The target is a bacterial restriction endonuclease: MVSLNPYEFQDLIAFLLDGMGYHISEVAQKGPDGGVDIIAYTDPLGAQQPRILVQVKHKPETSIPPAEIQQLAGAMKRPSDVGIFATSGNFSSNAKKEARNSGQHIELIDFGRLIDLWQEHYQDLSDEQKNILPLHPIYFLGSNE

The starting antibody Fv, with heavy chain (HC) and light chain (LC) each numbered sequentially: VH: EVQLVESGGGLIQPGGSLRLSCAASGFTVSSYYMSWVRQAPGKGLEWVSVITLTGLTFYADSVKGRFTISRDNSKNTLYLQMSSLRAEDTAVYYCARDPSRDSGYWGQGTMVTVSS VL: DIQMTQSPFTLSASVGDRVTITCRASQSVGSFLNWYQQKPGKAPKLLIYAASKLESGVPSRFSGSESGTDFTLTISSLQPEDFATYYCQQTYTLQYTFGQGTKVEIK

All structures and binding outcomes here are predictions from modeled complexes, not measurements.

With HC serine 31 to arginine applied, predicted binding is greatly reduced. HC Ser31, in CDR-H1, rests against target Glu128. Arginine might seem a natural partner for that acid, but the mutant has no reliable docking position. Perhaps the long side chain lacks room.

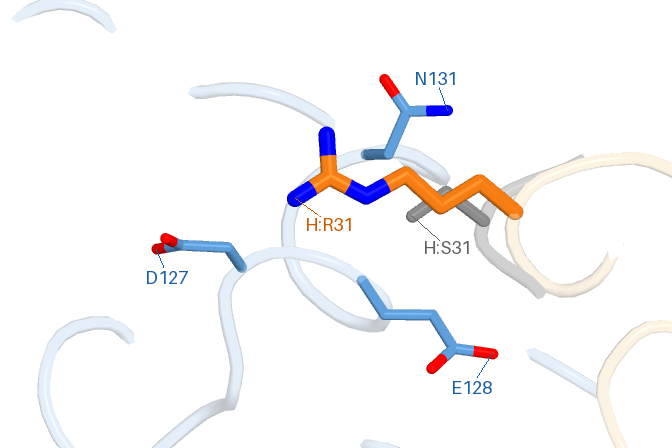
HC serine 31 to arginine near target Asp127, Glu128 and Asn131, with the old side chain gray, the new one orange and target residues blue. In every panel, a dashed line is a polar contact in that particular model; the text counts only contacts that most of the models share.

It seems that the mutant with HC leucine 56 to proline and serine 100 to aspartate binds about as strongly as the start in the model. It docks differently, though. In CDR-H2, Pro56 loses leucine's contacts with target Val27, Ala28 and Gln29. In CDR-H3, position 100 trades its hydrogen bond to target Glu8 for bonds to target Ser92, Ser93 and Asn94, possibly because the two acids repel. Neither mutation is kept.

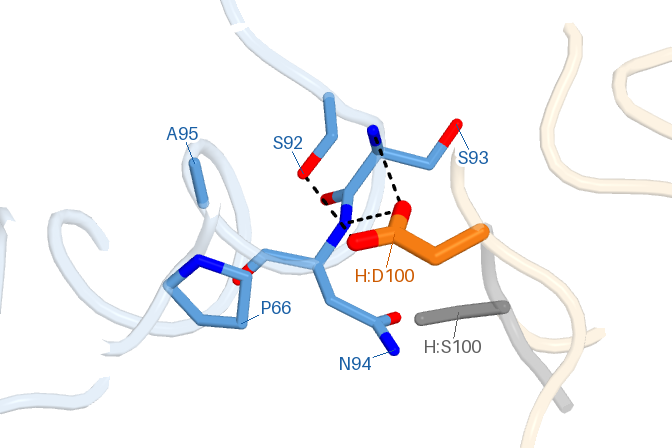
HC serine 100 to aspartate near target Ser92, Ser93 and Asn94, with the old binder laid onto the new pose.

As for LC tyrosine 92 to tryptophan with leucine 94 to valine, this mutant is predicted to bind far more tightly. Both sit in CDR-L3. Tyr92 lies against target Pro6, whereas Trp92 covers Asn5 too, and Val94 keeps leucine's contact with target Tyr7. The broader ring is a plausible cause, although the mutations are not tested separately. Both carry forward.

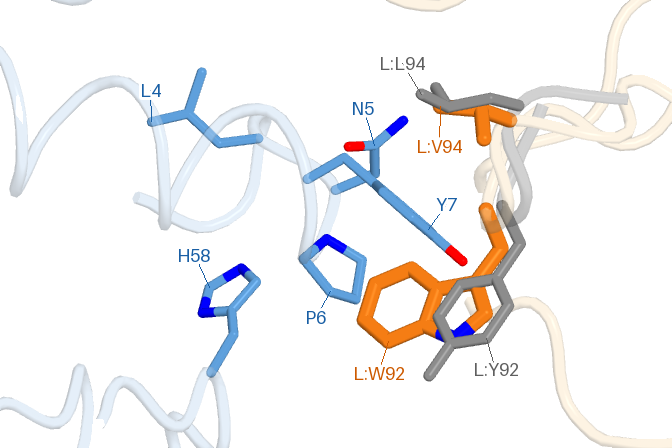
LC tyrosine 92 to tryptophan and leucine 94 to valine beside target Asn5, Pro6 and Tyr7.

Put simply, HC tyrosine 32 to leucine is expected to leave the binder sticking about as well as the best design so far. Either CDR-H1 side chain only grazes target Asn131, so the ring appears dispensable. HC Thr54 loses its packing against target Asp11 and Phe15, and HC Arg101 its bond to target Ile132, at no evident cost. Tyrosine stays.

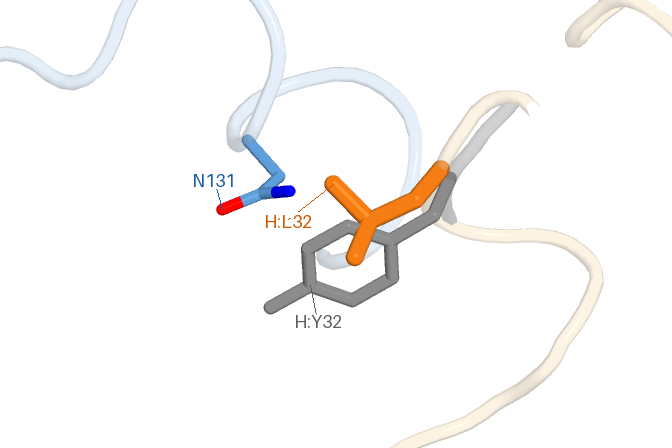
HC tyrosine 32 to leucine beside target Asn131.

The computed affinity of the mutant combining HC leucine 53 to valine, HC leucine 56 to asparagine and LC glycine 30 to glutamate comes out ahead of the best design so far. In CDR-H2, Val53 still meets target Asp11 and Phe15 but no longer reaches Ile132. HC Asn56 replaces nonpolar contact with target Val27 by a hydrogen bond to its backbone, and leans on Gln29. Position 30 in CDR-L1 has no consistent partner before or after. The new bond may explain the gain, but is not isolated. All three mutations are kept.

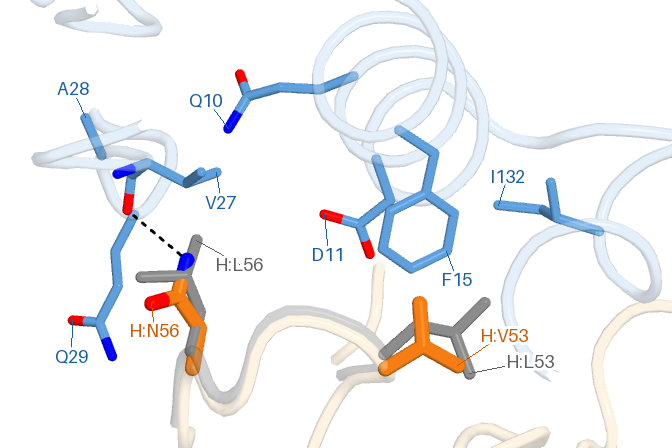
HC leucine 53 to valine and leucine 56 to asparagine among target Asp11, Phe15, Val27 and Gln29.

With LC tryptophan 92 to serine applied, modeled binding drops sharply. In the best design so far, the indole lies against target Asn5, Pro6 and His58, while the serine mutant yields no trustworthy complex. Aromatic faces stack well on proline, and serine presumably offers too little surface. Tryptophan stays.

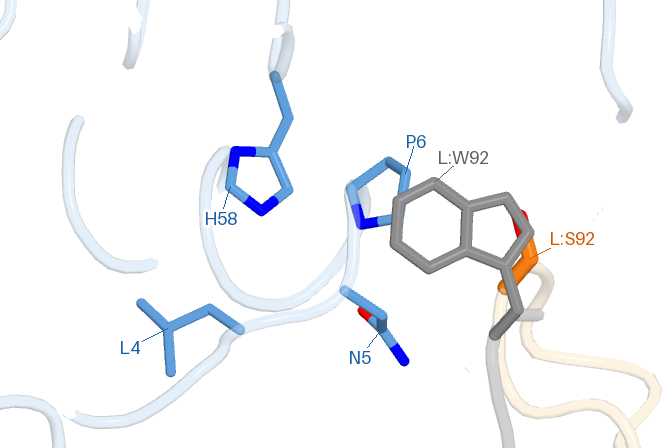
LC tryptophan 92 to serine near target Asn5, Pro6 and His58.

The mutant with HC serine 30 to tyrosine and asparagine 56 to glutamate seems, by prediction, to bind far less strongly than the best design so far. Position 30 in CDR-H1 only brushes target Glu128 either way. HC Glu56 loses the bond to target Val27 and most contact with Gln29, and HC Phe58 also comes off Gln29. Unlike asparagine, glutamate cannot donate a side-chain hydrogen bond, which may be the trouble. Both mutations are dropped.

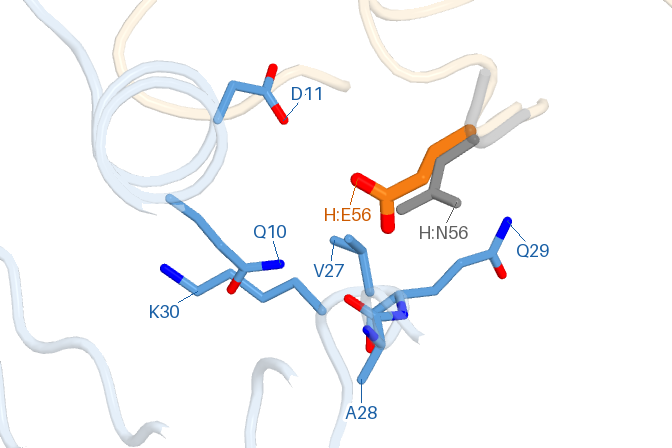
HC asparagine 56 to glutamate beside target Val27, Ala28 and Gln29.

Regarding HC arginine 101 to leucine, the prediction is much looser binding. This CDR-H3 arginine hydrogen-bonds to the backbone of target Ile132, which a leucine side chain cannot do, and the mutant cannot be placed with confidence. That bond also disappears harmlessly in the HC Leu32 mutant, so arginine's charge near an acidic surface may matter more. Arginine stays.

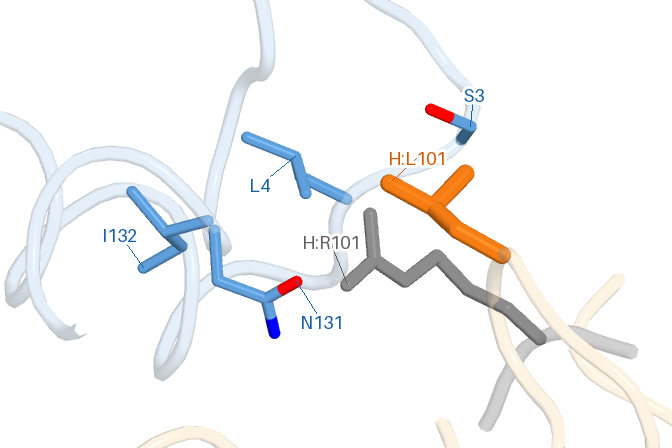
HC arginine 101 to leucine, laid onto the earlier pose, near target Asn131 and Ile132.

In short, HC phenylalanine 58 to tyrosine makes the binder stick more tightly in the model. This CDR-H2 ring keeps its contacts with target Tyr7 and Gln29 and adds a hydrogen bond to the backbone of Lys30. Nearby, HC Thr54 gains contact with target Val27. The hydroxyl apparently supplies a polar anchor without sacrificing packing, and the mutation carries forward.

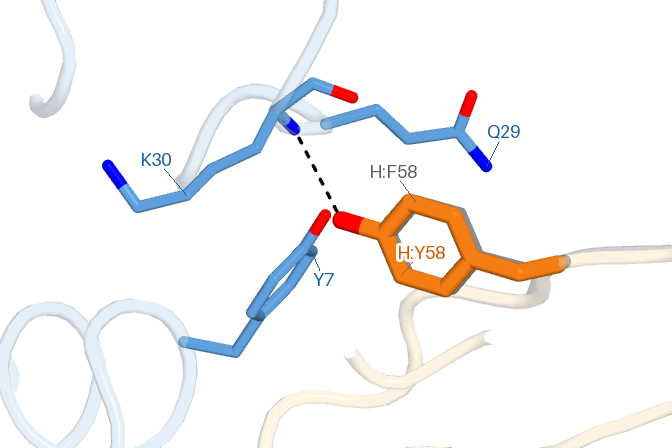
HC phenylalanine 58 to tyrosine with target Tyr7, Gln29 and Lys30.

For LC phenylalanine 32 to isoleucine with threonine 93 to proline, predicted affinity comes out far behind the best design so far. Phe32 in CDR-L1 spans target Ser3, Leu4 and Asn5, and Thr93 in CDR-L3 touches target Tyr7. The mutant's docking is uncertain. Losing the flat ring could be responsible, as could proline constraining the loop beside LC Trp92. Neither is kept.

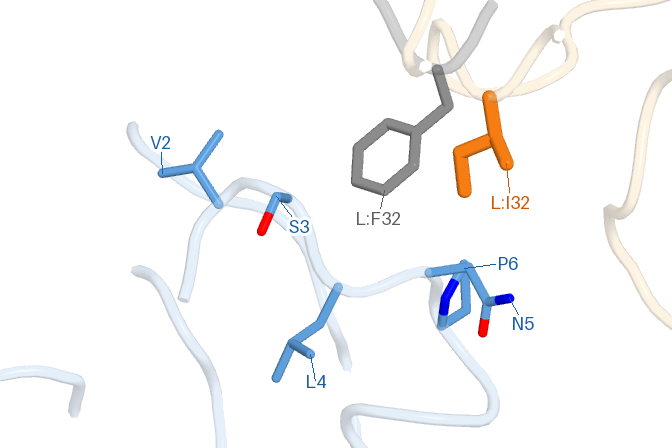
LC phenylalanine 32 to isoleucine beside target Ser3, Leu4 and Asn5.

With HC threonine 28 to arginine, HC tyrosine 33 to aspartate and LC tryptophan 92 to arginine applied, binding is expected to fall steeply. HC Thr28 only skims target Glu128, but Tyr33, also in CDR-H1, nestles against target Tyr7 and Glu8 and hydrogen-bonds to their backbone and to Asp11. No dependable complex emerges. Aspartate would put an acid among acids, while target Asn5 and Pro6 lose their tryptophan cover, so the blame cannot be assigned. The set is discarded.

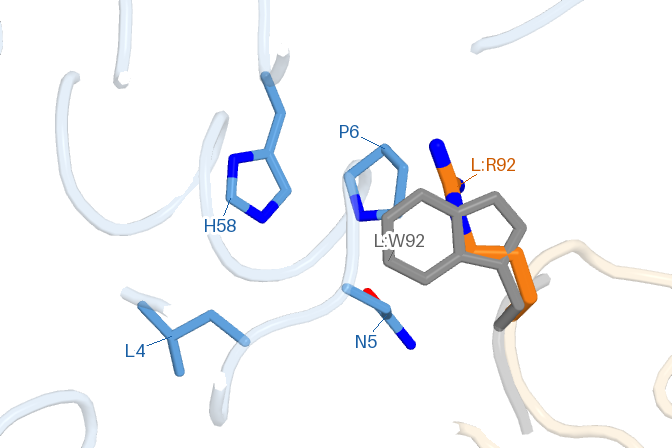
LC tryptophan 92 to arginine, laid onto the earlier pose, near target Asn5 and Pro6.

It seems that the mutant with HC threonine 28 to aspartate, tyrosine 32 to lysine and tyrosine 33 to lysine binds far less strongly than the best design so far, as modeled. The first two positions start with only glancing contacts, to target Glu128 and Asn131. Lysine at 33 could complement target Glu8 and Asp11, yet no convincing pose results. Charge probably cannot replace tyrosine's ring and hydroxyl, though the other mutations may contribute. None is kept.

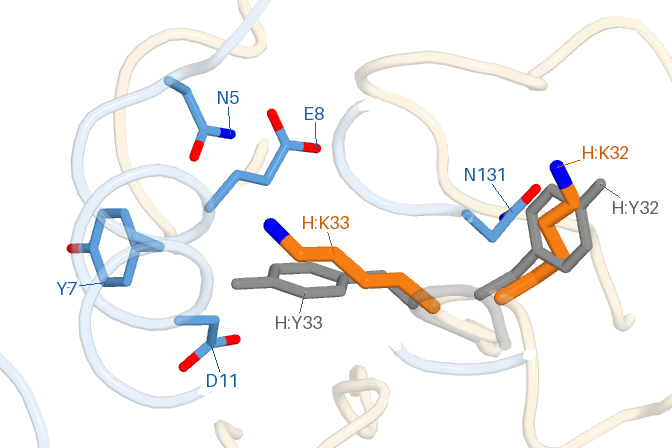
HC tyrosines 32 and 33 to lysine, laid onto the earlier pose, near target Glu8, Asp11 and Asn131.

As for HC asparagine 56 to tyrosine with LC threonine 91 to histidine, computed binding is much looser. HC Tyr56 keeps the backbone bond to target Val27 and the contact with Gln29, and adds packing against Val27, but loses the bond to Ala28. HC Thr54 slips off target Val27. In CDR-L3, position 91 still bonds through its backbone to target Asn5. These modest changes do not readily explain so large a drop. Both mutations are left behind.

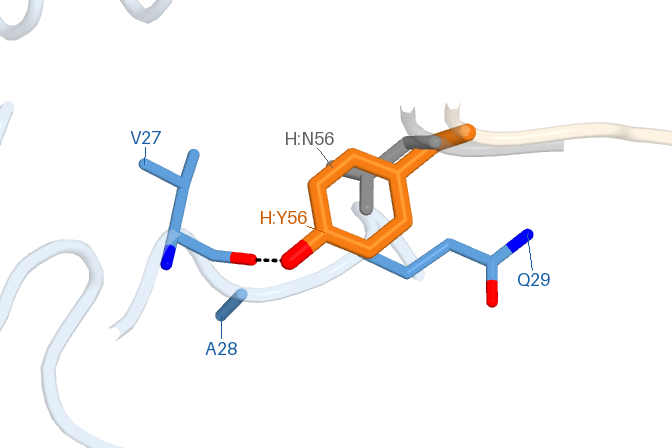
HC asparagine 56 to tyrosine beside target Val27, Ala28 and Gln29.

Put simply, HC tyrosine 32 to glycine is predicted to make the binder stick less tightly. The faint contact with target Asn131 goes, as does the bond from the HC Ser31 backbone to that residue. New hydrogen bonds from LC Val94 to target Tyr7 and LC Tyr96 to target Asn5 do not compensate. Since leucine is tolerated here, a substantial side chain may help hold CDR-H1 in shape. Tyrosine stays.

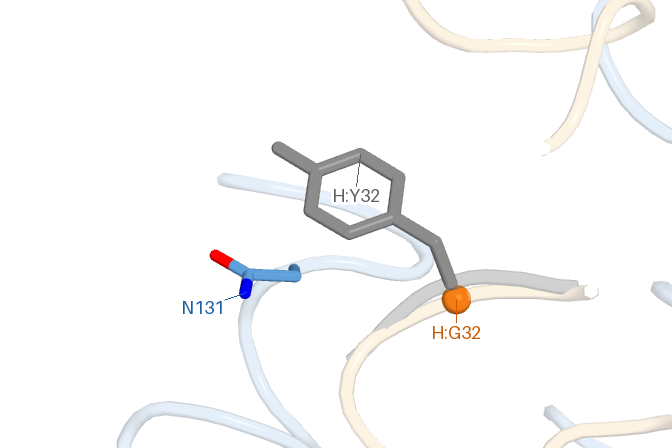
HC tyrosine 32 to glycine beside target Asn131.

The best design overall carries HC Val53, Asn56 and Tyr58 with LC Glu30, Trp92 and Val94. It has a confidently modeled interface and is predicted to bind far better than the start: VH: EVQLVESGGGLIQPGGSLRLSCAASGFTVSSYYMSWVRQAPGKGLEWVSVITVTGNTYYADSVKGRFTISRDNSKNTLYLQMSSLRAEDTAVYYCARDPSRDSGYWGQGTMVTVSS VL: DIQMTQSPFTLSASVGDRVTITCRASQSVESFLNWYQQKPGKAPKLLIYAASKLESGVPSRFSGSESGTDFTLTISSLQPEDFATYYCQQTWTVQYTFGQGTKVEIK

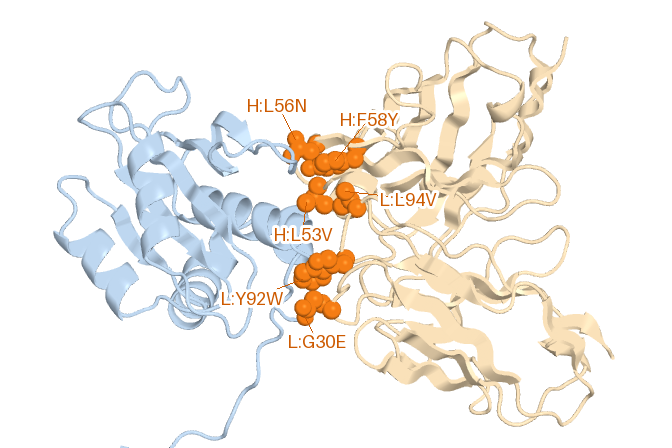
The final complex, with the target pale blue, the binder pale orange and side chains that differ from the start as orange spheres.

For this target, the predictions favor aromatic side chains around its N-terminal stretch: LC Phe32 over target Ser3 to Asn5, LC Trp92 over Asn5 and Pro6, and HC Tyr33 against Tyr7, Glu8 and Asp11. Along target Val27 to Lys30, they favor side chains that hydrogen-bond to backbone, namely a compact amide at HC 56 and tyrosine at HC 58, the only gain traced to a single mutation. Valine suffices at HC 53 and LC 94 in the combinations tried, and HC 101 does better as arginine than as leucine.

They argue against arginine at HC 31, glycine at HC 32 and a small side chain at LC 92. Less directly, since those mutations come in groups, they disfavor removing the rings at HC 33 and LC 32, or placing glutamate or tyrosine at HC 56.